Q: A helix-borne tyrosine amid arginines marks this site on the ribonuclease P protein component of Coxiella burnetii. The binder is an antibody Fv, numbered sequentially along each chain.

Target: MEKGFSVGWRIRTTAEFRRIYAARQRIIGRYYLLYYRENEIKHSRLGVVASKRNVRKAVWRNRVRRVVKETFRIRKKDLPAFDIVVVAKASSVEADNKELYECINKLFTQLERQSKRSSSV

Starting design: VH: EVQLVESGGGVVQPGRSLRLSCAASGFTFSNYEMHWVRQAPGKGLEWVAVIWFDGSKKYYADSVKGRFTISRDNSKSTLYLQMNNLRAEDTAVYYCARLKFDLDDPEGKDDGALDYWGQGTLVTVSS VL: QSVLTQPPSVSAAPGQKVTISCSGSSSDFEYLSISWYQQLPGTAPKLLIYDDKVRPSGIPDRFSGSKSGTSATLGITGLQTGDEADYYCGTLEQGTDAVVFGGGTKLTVL

What kind of evidence is there?

A: The complexes are computer models, and every binding outcome is predicted from them, not measured.

Q: The first step is heavy-chain L103F+D104N+E107H, in CDR-H3. The leucine rests against target R18, Y21 and A22, the aspartate salt-bridges R18, and the glutamate grazes V49 and S51. Would dropping this variant mean missing a better binder?

A: No, drop it; predicted binding falls sharply. No reliable pose emerges, though losing the charge pair with target R18 plausibly contributes.

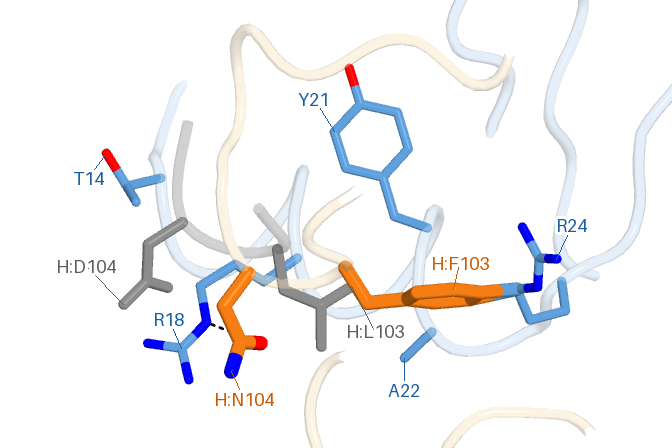
Heavy-chain L103F+D104N, with old side chains gray, new ones orange, and target residues including R18, Y21 and A22 blue. Dashes in these pictures mark polar contacts in a single prediction; a bond that most other predictions lack is treated as absent in the text.

Q: Heavy-chain N31 hydrogen-bonds to target R18, while light-chain Y50 and E93 brush target N54 and R26, respectively. Does heavy-chain N31K with light-chain Y50H+E93Y make a better binder?

A: No, a far worse one in the predictions. Its placement is uncertain, but target R18 may repel the lysine.

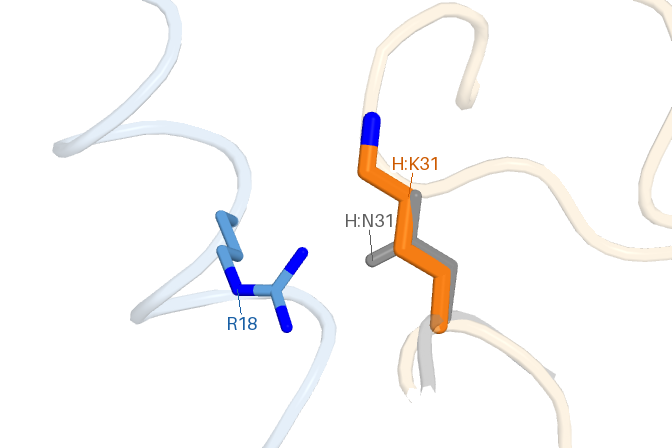
Heavy-chain N31K beside target R18, overlaid on the earlier pose.

Q: Heavy-chain N31F+P106D with light-chain L92V replaces that same asparagine, a proline contacting target F17 and Y21, and a leucine skimming R24 and R26. Which way does affinity shift?

A: Steeply downward, by prediction, with no dependable pose. A charge beside target F17's nonpolar ring could be costly.

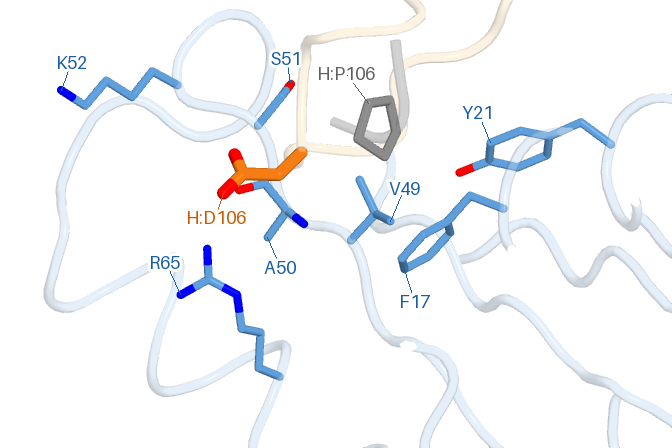
Heavy-chain P106D near target F17 and Y21, overlaid on the earlier pose.

Q: Evaluate heavy-chain P106I with light-chain Y31L. The proline lies against target F17, its backbone hydrogen-bonded to Y21; the CDR-L1 tyrosine covers target G29.

A: Predicted affinity increases, and both mutations carry forward. Isoleucine keeps the proline's contacts and adds packing against target T14 and Y21, while leucine only grazes I28. Heavy-chain D110 gains a backbone hydrogen bond to target Y35. Fuller coverage of the helix may explain the gain, though neither mutation is tested alone.

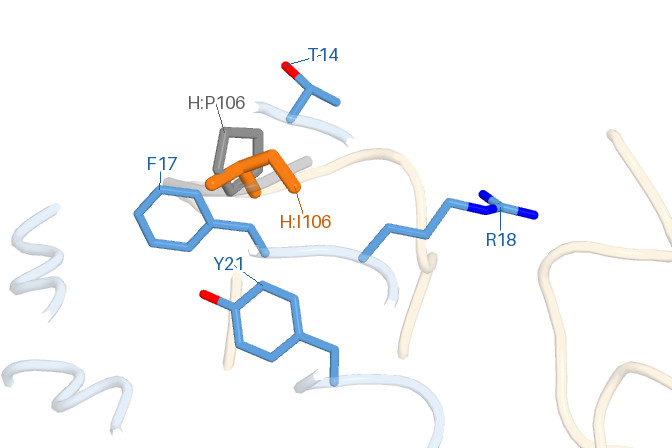
Heavy-chain P106I with target T14, F17 and Y21.

Q: Heavy-chain K109 lies along target Y21 and V87. Heavy-chain D111 salt-bridges target R26 and contacts R24, I28 and L33. Light-chain K53, in CDR-L2, pairs with target E94. Would heavy-chain K109V+D111P with light-chain K53L strengthen binding?

A: Yes, modeled binding strengthens, making this the best design so far. Valine meets target Y21 and Y35, proline brushes R26 and L33, and leucine covers A90. Two salt bridges go, but shedding lysines for nonpolar packing may suit this positively charged surface.

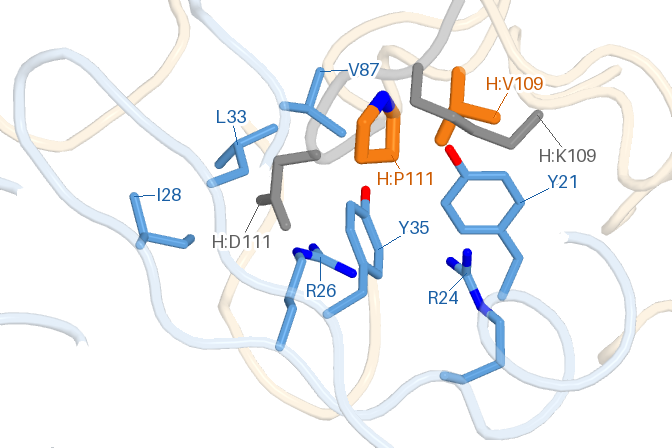
Heavy-chain K109V+D111P with target Y21, R26, L33 and Y35.

Q: Light-chain D51 hydrogen-bonds to target N54 and A90's backbone; light-chain D97, in CDR-L3, bridges target R24 and R26. True or false: light-chain D51L+D97E binds about as well as the best design so far?

A: False; computed binding is far worse. Leucine cannot make those side-chain hydrogen bonds, and glutamate pairs only with target R26. Light-chain L31 also loses its backbone bond to target K89, so eroded polar contacts are the likely cause.

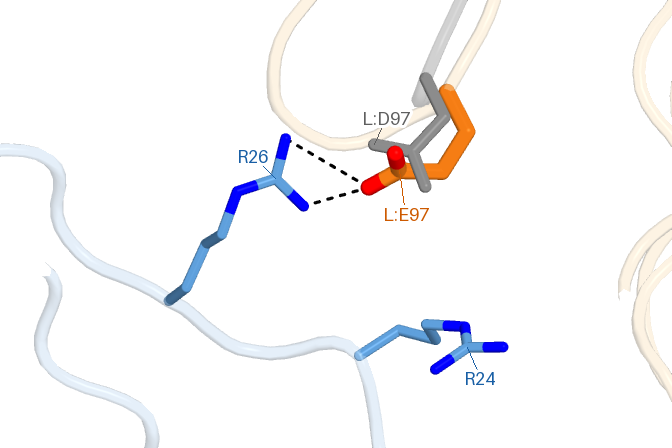
Light-chain D97E with target R24 and R26.

Q: Heavy-chain L99H+D104E+I106F changes a leucine grazing target R24, the aspartate paired with R18, and the isoleucine against T14 and F17. Would skipping it forfeit a better binder?

A: No, expected binding declines greatly. Without a trustworthy pose, crowding of the helix by larger side chains is only a guess.

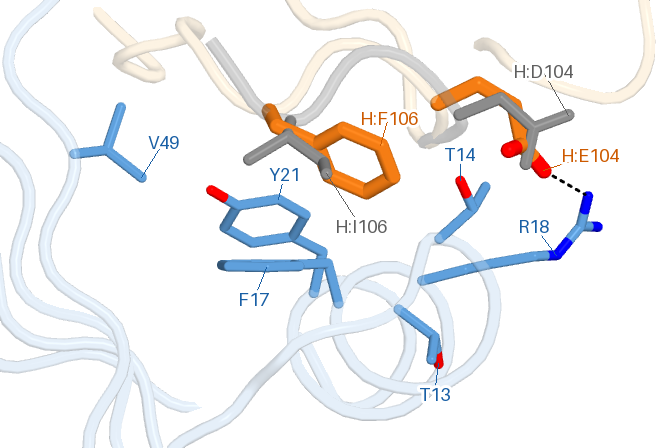
Heavy-chain D104E+I106F near target T14, F17 and R18.

Q: Does heavy-chain L103F with light-chain L31G+D51N improve the binder? The heavy-chain leucine contacts target R18, Y21 and A22; the light-chain leucine now contacts target G29, R30 and K89, and the aspartate N54 and A90.

A: No, it is predicted to be much worse, and no clear pose forms. Glycine presumably surrenders packing, but the three effects cannot be separated.

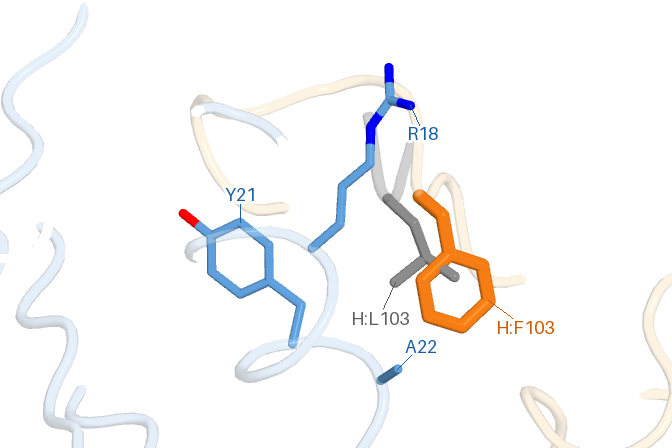
Heavy-chain L103F with target R18, Y21 and A22.

Q: Heavy-chain D105 and G108 lightly touch target Y21 and R53, respectively. Where does heavy-chain D105K+G108A move affinity?

A: In neither direction, by prediction, so it is not adopted. Alanine reaches target Y21 and light-chain V54 meets target R53. An added positive charge may offset those contacts.

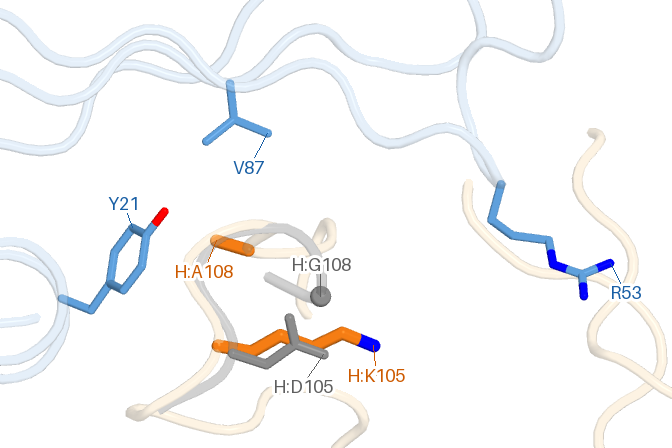
Heavy-chain D105K+G108A near target Y21 and R53.

Q: Assess heavy-chain I106L+G108K with light-chain Q94F. The isoleucine covers target T14 and F17, the glycine skims R53, and the glutamine touches I28 and hydrogen-bonds to R26's backbone.

A: Computed affinity decreases sharply. Leucine retains only target F17, lysine finds no stable partner, and phenylalanine loses the hydrogen bond and merely grazes I28. Poorer fit in both loops probably contributes.

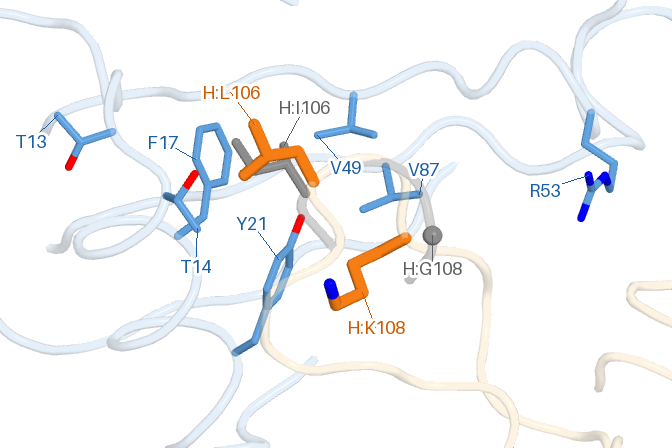
Heavy-chain I106L+G108K near target T14, F17 and R53.

Q: Would heavy-chain L103P+P111D bind more strongly? It replaces the leucine on target R18, Y21 and A22, and the proline brushing R26 and L33.

A: No, modeled binding weakens greatly. The new proline keeps only target R18, and the restored aspartate recovers none of its former contacts. Uncovering target Y21 and A22 likely hurts, and proline may distort the loop.

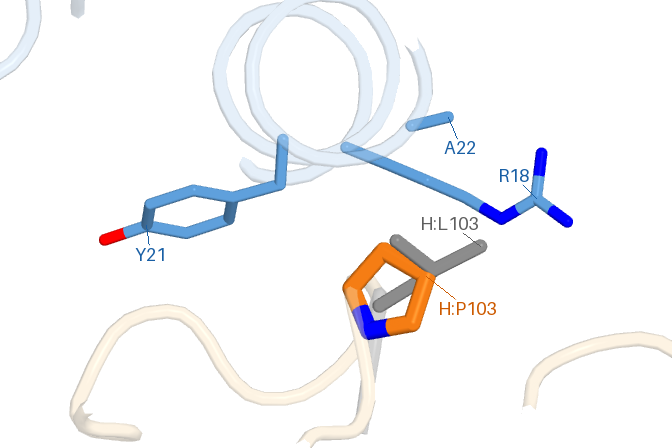
Heavy-chain L103P with target R18, Y21 and A22.

Q: Heavy-chain D104 pairs with target R18, and light-chain L31 contacts target G29, R30 and K89. True or false: heavy-chain D104Q with light-chain L31E roughly equals the best design so far?

A: False; it is predicted to bind worse. Glutamine only skims target T14 and R18, while glutamate keeps the leucine's contacts and adds a salt bridge to target K106. The lost bridge seems to outweigh the new one.

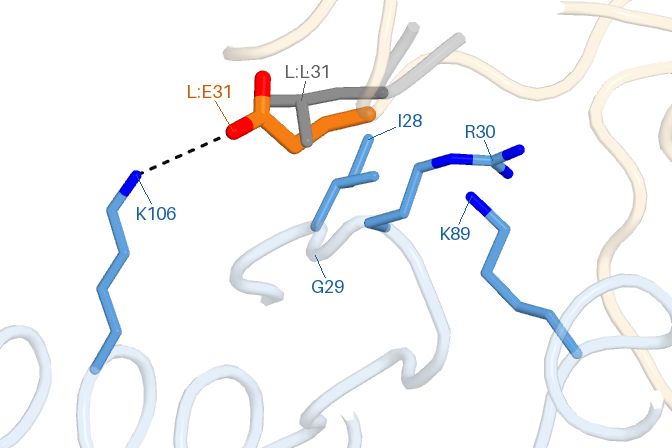
Light-chain L31E with target G29, R30, K89 and K106.

Q: I'm tempted to discard heavy-chain L103F with light-chain L31Q, which replaces the leucines over target Y21 and G29. Would I miss a better binder?

A: No, predicted binding drops steeply. Phenylalanine keeps the same three partners, but glutamine loses packing against target G29 and R30, and heavy-chain N31 loses its bond to target R18. Either loss could contribute.

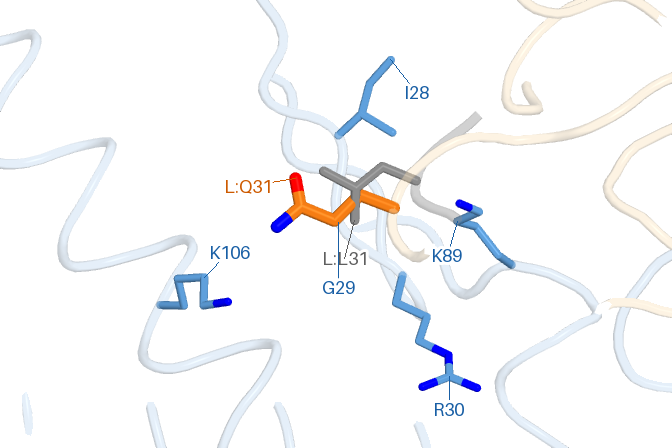
Light-chain L31Q near target G29, R30 and K89.

Q: Is heavy-chain L103T with light-chain Y50E an improvement? That leucine spans target R18, Y21 and A22, and the framework tyrosine brushes R53 and N54.

A: No, it is computed to be far worse, with no settled pose. Threonine may be too small and polar for that patch.

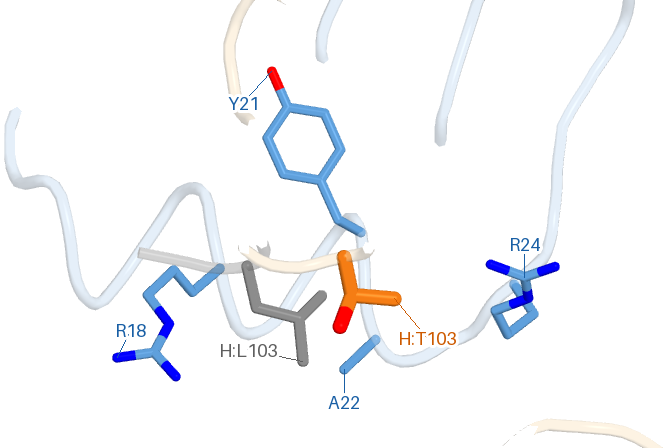
Heavy-chain L103T near target R18, Y21 and A22.

Q: Heavy-chain D104 both leans on and salt-bridges target R18, while heavy-chain D110 now lacks a steady partner. Predict the direction for heavy-chain D104E+D110N.

A: Downward; expected affinity drops. Glutamate keeps the bridge but shifts its packing to target T14, and asparagine meets L33. Heavy-chain V109 gains a backbone bond to target Y35, while heavy-chain I106 loses its own to target Y21. The loop may be seated less well.

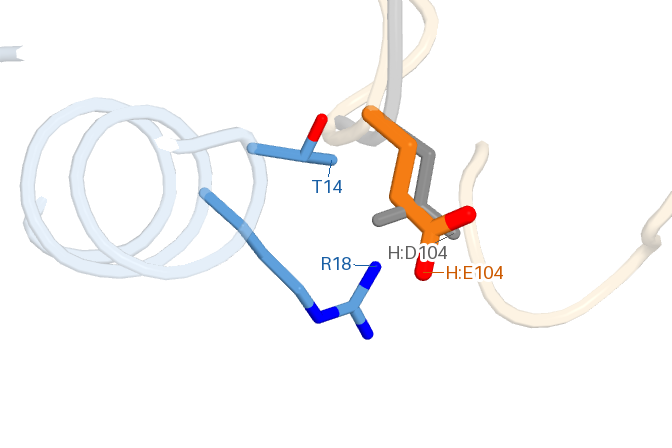
Heavy-chain D104E with target T14 and R18.

Q: What is the effect of light-chain S33N+D97L? The serine grazes target K89, and the aspartate bridges R24 and R26.

A: Predicted affinity decreases. Asparagine hydrogen-bonds to target K89 and leucine leans on R24, but both salt bridges vanish, and light-chain L31 loses its hold on target R30 and K89. Those losses probably dominate.

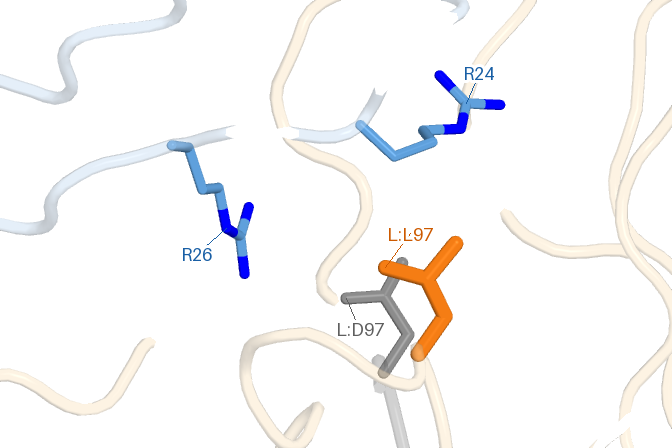
Light-chain D97L with target R24 and R26.

Q: Heavy-chain L99 just reaches target R24, and light-chain T96 has no stable contact. Would heavy-chain L99E with light-chain T96S strengthen binding?

A: Yes, modeled binding gets stronger, and both mutations are kept. Glutamate salt-bridges target R24, while serine brushes R26. Light-chain Y50 gains a hydrogen bond to target N54, though light-chain Q94 loses its packing against target I28. The new charge pair is the likeliest reason, but it is not isolated.

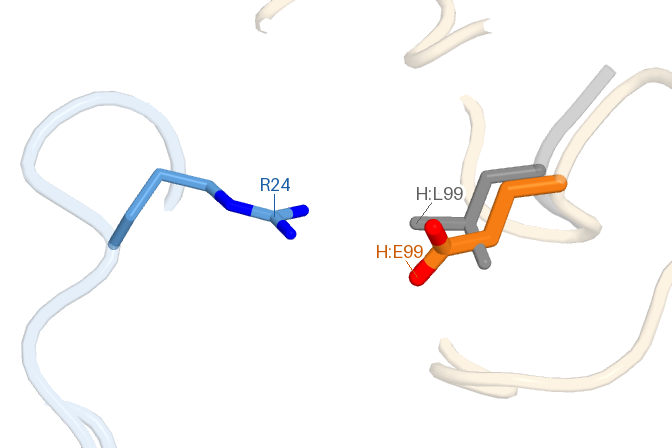
Heavy-chain L99E with target R24.

Q: Which design is best overall?

A: Heavy-chain L99E+P106I+K109V+D111P with light-chain Y31L+K53L+T96S. It has a confidently modeled interface and is predicted to bind far better than the start.

Final design: VH: EVQLVESGGGVVQPGRSLRLSCAASGFTFSNYEMHWVRQAPGKGLEWVAVIWFDGSKKYYADSVKGRFTISRDNSKSTLYLQMNNLRAEDTAVYYCAREKFDLDDIEGVDPGALDYWGQGTLVTVSS VL: QSVLTQPPSVSAAPGQKVTISCSGSSSDFELLSISWYQQLPGTAPKLLIYDDLVRPSGIPDRFSGSKSGTSATLGITGLQTGDEADYYCGTLEQGSDAVVFGGGTKLTVL

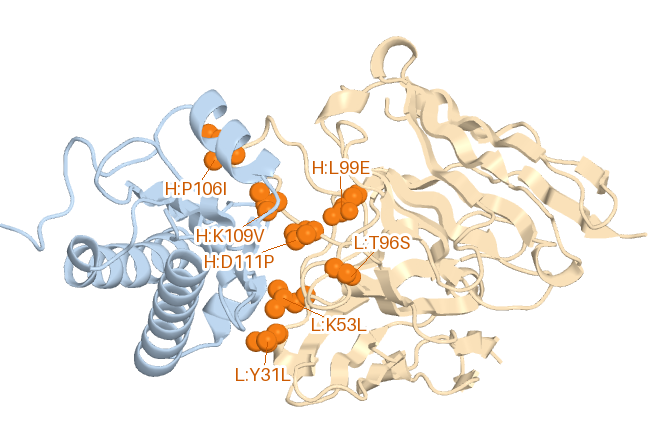
The final complex, with target pale blue, binder pale orange, and side chains differing from the start as orange spheres.

Q: What does this target want from a binder?

A: The predictions favor a nonpolar CDR-H3 core around target Y21 and its neighbors, built from heavy-chain F101, L103, I106 and V109. Light-chain L31 and L53 extend that packing to target G29, R30 and A90. Around the core they favor acids facing arginines: heavy-chain D104 for target R18, heavy-chain E33 and E99 for target R24, and light-chain D97 and E30 for target R26 and R30. Light-chain D51 adds a hydrogen bond to the target's backbone.

Since the mutations come in groups, individual preferences remain inferences. Still, the predictions argue against adding lysines, neutralizing paired acids or replacing heavy-chain L103. Even conservative swaps deserve caution: glutamate at heavy-chain 104 or light-chain 97, and leucine at heavy-chain 106, appear only in variants with weaker predicted binding.